Recognition of a Calpastatin Surface by a Helical Minibinder

The site considered here on the target, calpastatin, is a patchwork of short helical stretches and loops, where nonpolar side chains lie among charged groups and exposed backbone. A partner for such a surface has to cover the nonpolar parts while compensating the polar groups for the water they lose.

The target sequence was: MFISDGKGGHGPPPGIQPRQTKMSEAFSLERFVEAQQGVYETALAELRAGAKRTHWMWFIFPQIRGLGHSSMAQYYALADLDEARAYLGHPLLGRRLVECTEAVNAVAGRSTLAIFGRPDDLKFRSSMTLFEAADPTVDAFAKALDHYYNGVRDPRTMESLGRV

The starting binder, of 73 residues, was: VKLSGEEREKKREERRKWVEEMVRRFAEAVERGDERTMFNVASEVDFEGELEEYLYFMKEARRIVEEFRRRNQ

Backbone model:
């Protein structure tokens, strides 16, 4: 179907980006709200069932910039820790991320390789590493890292954040 | 930390072998209509590959799909 650059059905609309003076910049968090519309309930149901079956990883569990090359990876990448904090503070997106992470944490007897497949199991680790750094008071992210990855954070994300 | 010339050559050869294996896996998935594997292999190269490896893989993947479609028209 679509194999040219990994785009699902939610490719970035060209030219939507608002004008900005300095930035990294400058895709708004609205891109996540739009991507999740009509998809979120399916994604959550798959996580609760312990098996990802459809394509939503990029915008349900976002990652720090620099971890992929495709248009999808670049469009849904979070520019830095400040954008990750803004994502968590967003009244819809923050709640959904915690809800999805808690759903993963509730799966009994399965590895993230079994839940997500490769490479999405590694993307989940990257996402949890980023959001733990963004707000260490949210228990769900550290619980995922401890339970599924023996507490080992994603070194590529840690390097991007300047934390070793 | 820098690598010696021999270490860099060995790493380049290992990386080349890896990306060629990804192309083979992709081609096999195309032949059997396994879209999930096609997507996952491409995602793996996207996530774990260097830019040059990703660009090479995508060129080959496009060629493979185009050839498959021509054979099956």
């Amino acid at each position: 179907m679509f194999i040219s650059d990994g785009k699902g059905g939610h490719g970035p609309p060209p030219g939507i980006q608002p004008r900005q003076t300095k930035m990294s910049e400058a895709f708004s968090l609205e891109r996540f709200v739009e991507a999740q519309q009509g998809v979120y309930e399916t994604a959550l149901a798959e996580l609760r069932a312990g098996a990802k079956r459809t394509h939503w990883m990029w915008f349900i569990f976002p990652q720090i910039r620099g971890l992929g090359h495709s248009s999808m990876a670049q469009y849904y990448a979070l520019a830095d820790l400040d954008e990750a904090r803004a994502y968590l503070g967003h009244p819809l997106l923050g709640r959904r991320l915690v809800e999805c992470t808690e759903a993963v944490n509730a799966v009994a007897g399965r590895s993230t390789l079994a839940i997500f497949g490769r490479p999405d199991d590694l993307k989940f680790r990257s996402s949890m590493t980023l959001f733990e750094a963004a707000d260490p008071t949210v228990d769900a992210f550290a619980k995922a890292l401890d339970h599924y990855y023996n507490g080992v954070r994603d070194p590529r994300t840690m390097e991007s954040l300047g934390r070793v | 930390v820098k690598l010696s010339g021999e270490e860099r050559e060995k790493k380049r050869e290992e990386r080349r072998k890896w990306v060629e294996e990804m192309v083979r896996r992709f081609a096999e998935a195309v032949e059997r209509g396994d879209e999930r594997t096609m997507f996952n292999v491409a995602s793996e190269v996207d996530f774990e590959g260097e830019l040059e490896e990703y660009l090479y893989f995508m060129k080959e993947a496009r060629r493979i799909v185009e050839e498959f479609r021509r054979r099956n028209q």

All structures and binding outcomes in this account were computed, and none was measured. Each design was made from the best sequence so far, called the parent sequence, and compared with it.

The first design combined M38→A and F47→Q in the binder's second helix. M38 had no steady contact, whereas F47 lay against target L67, P119, L122 and K123 and hydrogen-bonded through its backbone to target R156. The mutant looked like a large step backward in predicted binding and could not be placed reliably on the target. Loss of the aromatic ring was the likely cause, although the mutations were not separated.

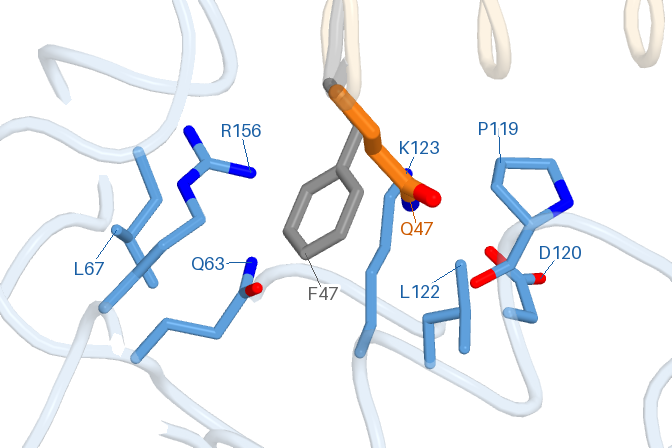
F47→Q laid onto the parent pose near target L67, P119, L122 and K123, with the old side chain gray, the new one orange and target residues blue. Dashes in these pictures mark polar contacts in a single prediction; the description keeps to bonds found in a majority of the models.

Y54→D replaced a ring in the binder's third helix that rested on target H69 and S70. With aspartate in place, predicted binding fell steeply, and no dependable pose emerged. A short, charged side chain probably could not cover this loop as tyrosine had.

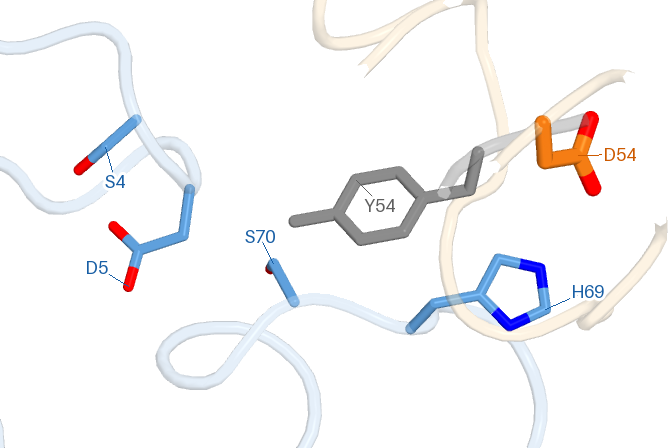
Y54→D laid onto the parent pose near target H69 and S70.

V65→N, farther along that helix, altered a contact with target I3. It yielded a binder predicted to be about equivalent to the parent sequence and was not kept. The asparagine met target M1 while binder A42 took up I3, suggesting an adaptable edge of the interface.

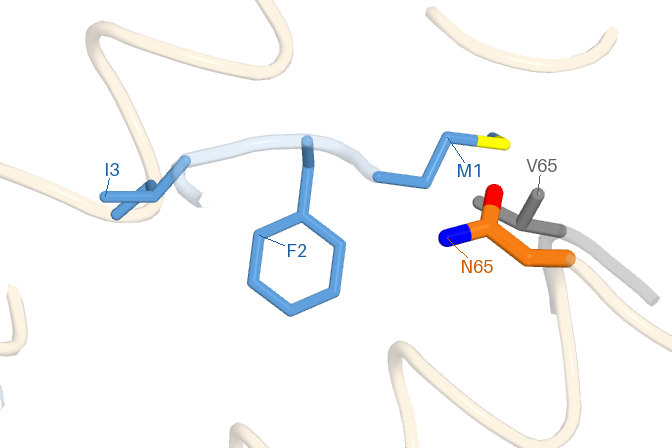
V65→N beside target M1, F2 and I3.

G49→S added a side chain to a binder loop residue whose backbone hydrogen-bonded to target H69. In prediction the mutant looked like a wash, and glycine stayed. Serine preserved the backbone bond and added its own to H69, which perhaps only repaid the cost of desolvation.

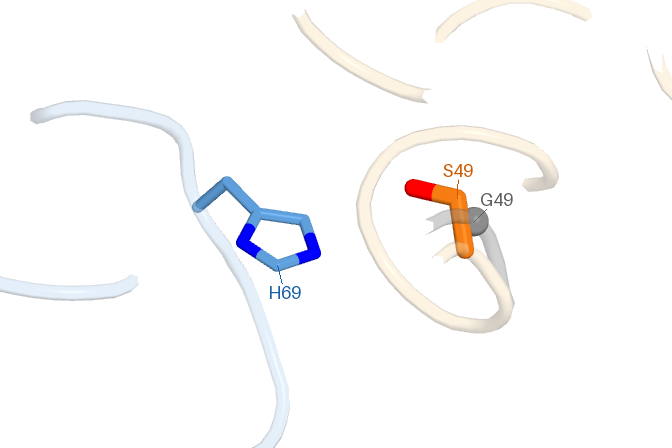
G49→S beside target H69.

E48→D shortened a binder side chain lying on target L122, while A61→W enlarged one that grazed target I3. With both in place, modelled binding dropped sharply, leaving no credible pose. Either lost reach or crowding by the indole could have been responsible.

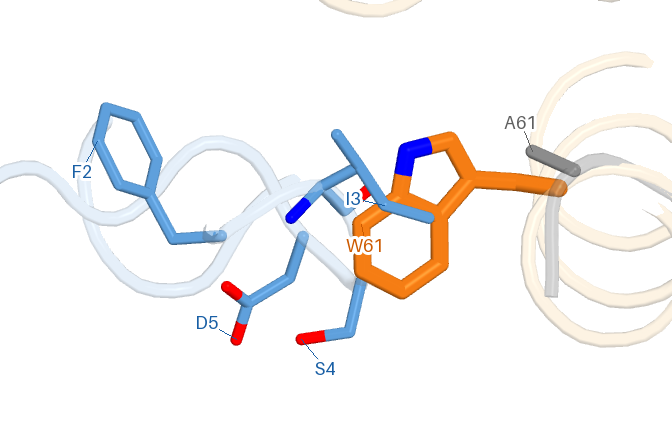
A61→W laid onto the parent pose near target F2, I3, S4 and D5.

E48→M changed the same glutamate on target L122, this time alone. It yielded a tighter predicted binder and became the parent sequence. Methionine also lay on L122, so the gain plausibly came from offering leucine a nonpolar neighbor of similar length in place of a charged one.

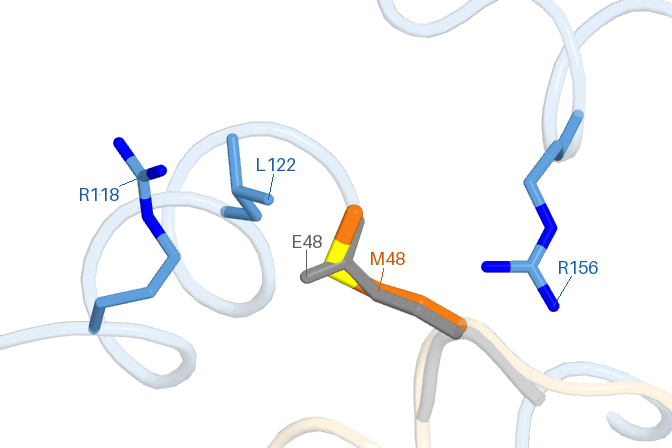
E48→M among target R118, L122 and R156.

The next design paired D46→P with M58→L. Binder D46 hydrogen-bonded to the backbone of target H69 and S70 and to the S70 side chain, while binder M58 only brushed target F2. The mutant looked like a severe setback in predicted binding and had no trustworthy pose. Proline cannot supply those bonds and may distort a helix, making it the likelier cause.

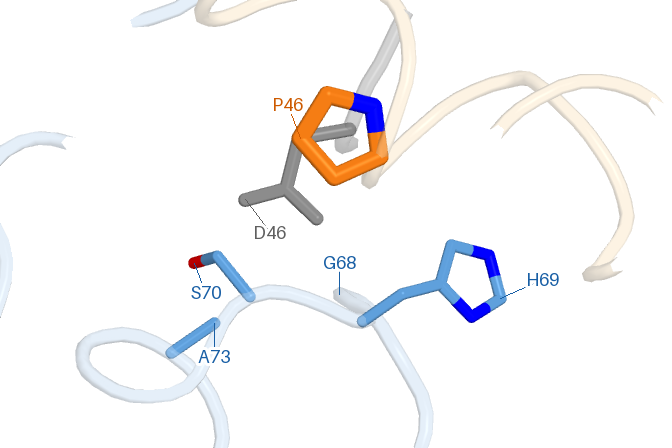
D46→P laid onto the parent pose near target G68, H69 and S70.

S43→D, L51→A and F68→H came together. Binder S43 had touched target P119, binder L51 had touched target H69, and binder F68 had no lasting partner. With these mutations in place, predicted binding rose, and all were carried forward. D43 stayed on P119 and formed a salt bridge with target K123, despite the like charge of target D120 nearby. A51 scarcely reached H69, H68 remained off the interface, and binder R62 met target F2. The salt bridge was an attractive explanation, but no design isolated it.

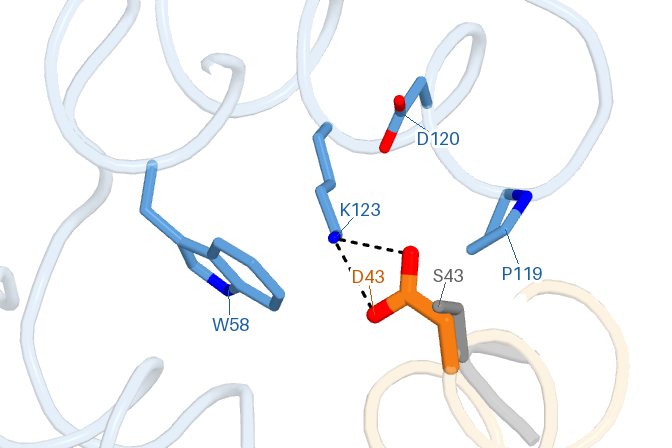
S43→D among target W58, P119, D120 and K123.

F26→Y, F47→M and G49→E altered, respectively, a first-helix contact with target I3, the ring among target L67, P119, L122 and K123, and the loop residue bonded to target H69. They yielded a far looser predicted binder with no reliable placement. Removal of the F47 ring was again suspect, although the other mutations may have contributed.

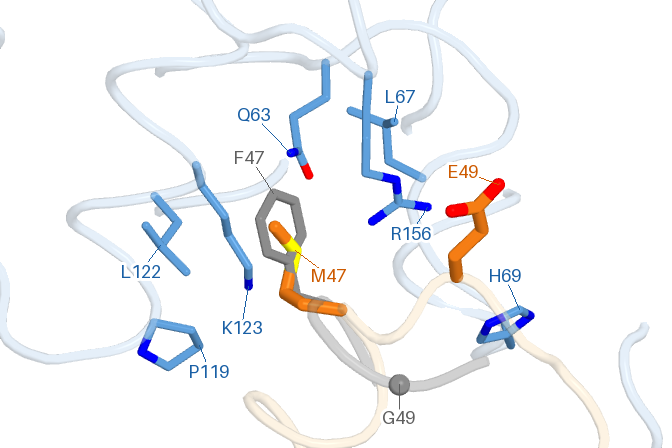
F47→M and G49→E with target L67, H69, P119, L122 and K123.

A42→P and E44→P changed second-helix residues of the binder, the former just reaching target I3 and the latter lying along target R118 and P119. The mutant looked much weaker in prediction, and its position on the target was uncertain. Proline lacks the amide hydrogen that helices rely on, so the pair probably disrupted the main binding helix.

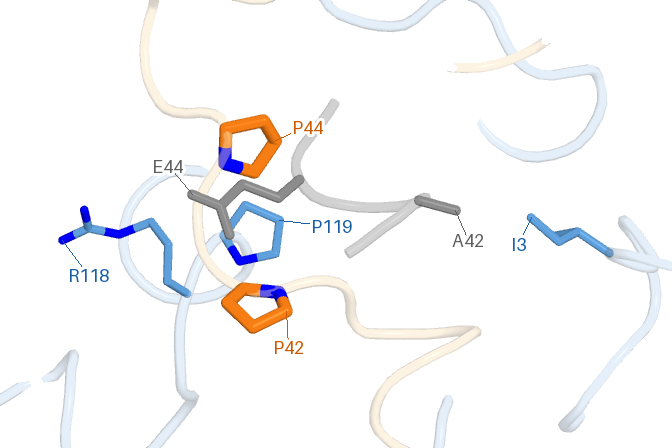
A42→P and E44→P laid onto the parent pose near target I3, R118 and P119.

G49→H returned to the binder glycine whose backbone bonded to target H69. With histidine in place, predicted binding fell. The bond survived and binder A51 settled against H69, but binder R62 left target F2. Since serine had been tolerated, the larger side chain may have strained the loop or shifted the binder.

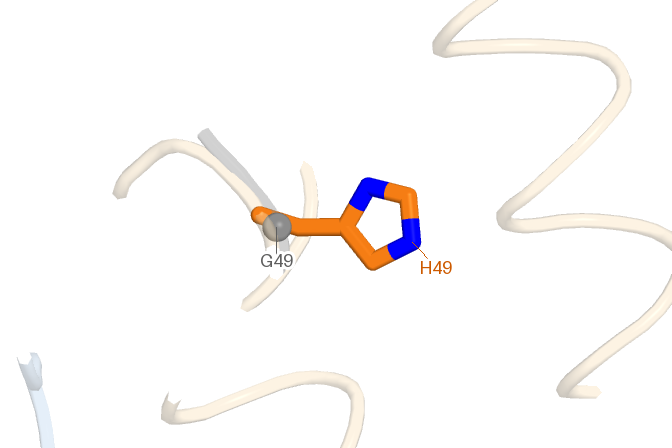
G49→H, with no target residue near enough to be drawn.

E44→K reversed the charge of the binder residue along target R118 and P119, and K59→R changed one without a steady contact. Together they yielded a tighter predicted binder, which became the parent sequence. K44 kept the same partners, and R59 still had none. Binder N40 gained a hydrogen bond to the R118 backbone and binder M48 reached P119, while binder F26 and R62 lost target I3 and F2. Simple charge pairing did not explain a gain with lysine beside arginine; a small resettling of the helix might.

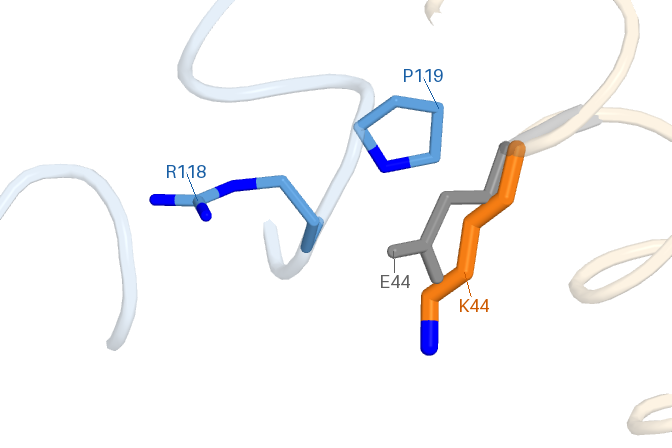
E44→K beside target R118 and P119.

F39→W enlarged a binder ring that now rested on target H55 and W58, while F47→N replaced the ring among target L67, P119, L122 and K123. The mutant looked like a major loss in predicted binding, with no convincing pose. This fitted the earlier replacements of F47, though crowding by tryptophan could not be excluded.

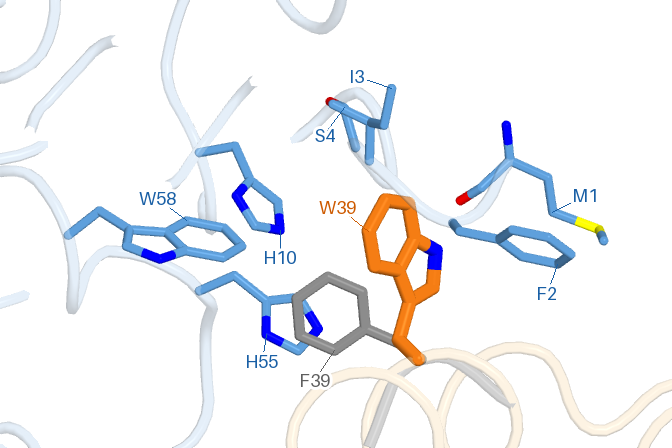
F39→W laid onto the parent pose near target F2, H55 and W58.

F39→Y added a hydroxyl to the ring on target H55 and W58, and A51→R lengthened a binder residue that skimmed target H69. With both in place, predicted binding stayed about level, and neither was kept. Y39 retained H55 but not W58, which binder F47 now touched. R51 made a backbone hydrogen bond to H69, and binder A42 met target F2. These exchanges apparently balanced.

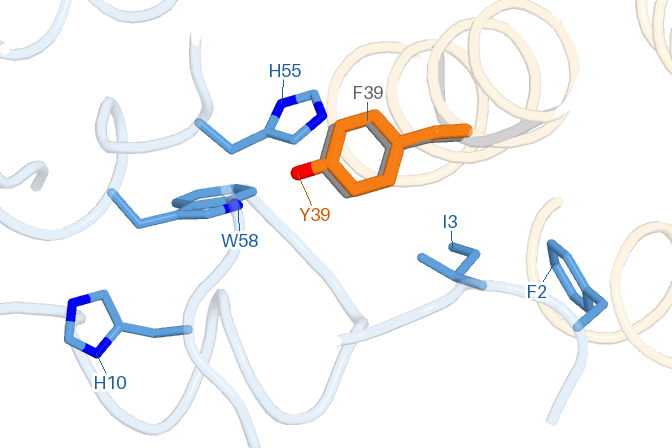
F39→Y near target F2, H55 and W58.

K44→E, D46→N and M58→I followed. Binder K44 lay on target R118 and P119, binder D46 touched target G68 and bonded to H69 and S70, and binder M58 had no steady partner. The combination yielded a looser predicted binder. E44 kept its partners, N46 kept the hydrogen bonds but not G68, and I58 grazed target I3. Binder F39 lost target W58, and the recent gains of binder N40 and M48 disappeared. That reversal suggested a link to lysine 44, although a neutral amide at binder position 46 may also have accepted hydrogen bonds less strongly.

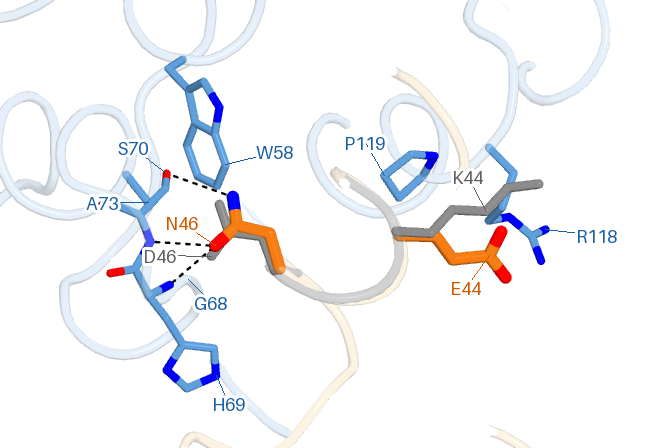
D46→N and K44→E with target G68, H69, S70, R118 and P119.

F26→L changed a binder residue now without a steady contact, and E50→S one at the fringe of target H69. The mutant looked about even with the parent sequence in predicted binding and was set aside. S50 remained marginal, while binder L26, M38 and A42 all met target F2, suggesting that extra contact with the target's amino terminus was worth little.

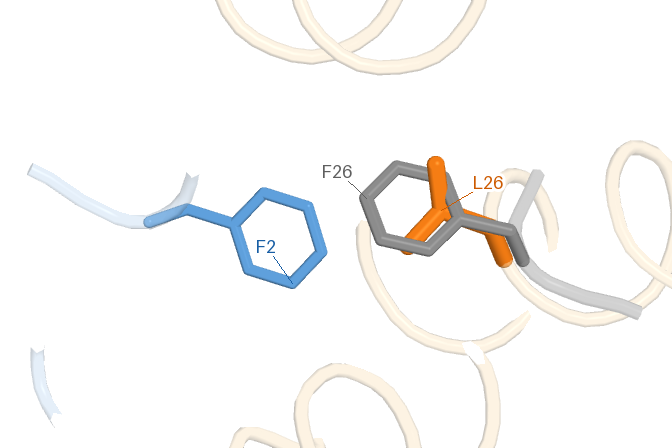
F26→L beside target F2.

F39→Y, D46→F and Y54→F altered the binder ring on target H55 and W58, along with the carboxylate and the phenol that engaged target H69 and S70. With these in place, predicted binding fell drastically, and no secure pose remained. Because Y39 had been tolerated in another combination, suspicion fell mainly on the bulky nonpolar ring replacing D46, though the lost Y54 hydroxyl may have mattered.

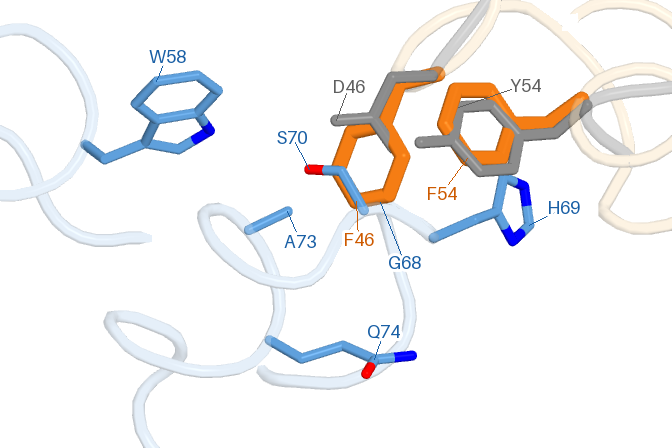
D46→F and Y54→F laid onto the parent pose near target G68, H69, S70 and A73.

The best design overall carried S43→D, E44→K, E48→M, L51→A, K59→R and F68→H. It was predicted to bind far better than the starting binder, with a confidently modelled interface.

Its sequence was: VKLSGEEREKKREERRKWVEEMVRRFAEAVERGDERTMFNVADKVDFMGEAEEYLYFMREARRIVEEHRRRNQ

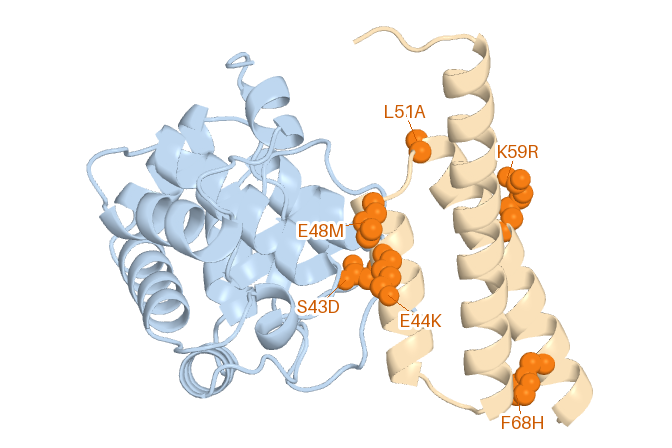
The final complex, with the target pale blue, the binder pale orange and side chains that differ from the start as orange spheres.

The predictions favored an interface carried by the binder's second helix, with F47 among target L67, P119, L122 and K123, a long nonpolar M48 beside it, and an aromatic F39 on target H55 and W58. At the target's G68 to S70 loop, they favored a compact hydrogen-bond acceptor, aspartate, at binder position 46, glycine or serine at 49, and tyrosine at 54. The better designs also placed binder D43 near target K123 and binder K44 along target R118 and P119, although the evidence for these positions, as for 39, 46 and 47, came from combined mutations. Added contacts with the target's amino terminus brought little on their own. The predictions disfavored designs that put proline in the binding helix, removed the ring at binder position 47 or 54, or added bulk at 46 or 49.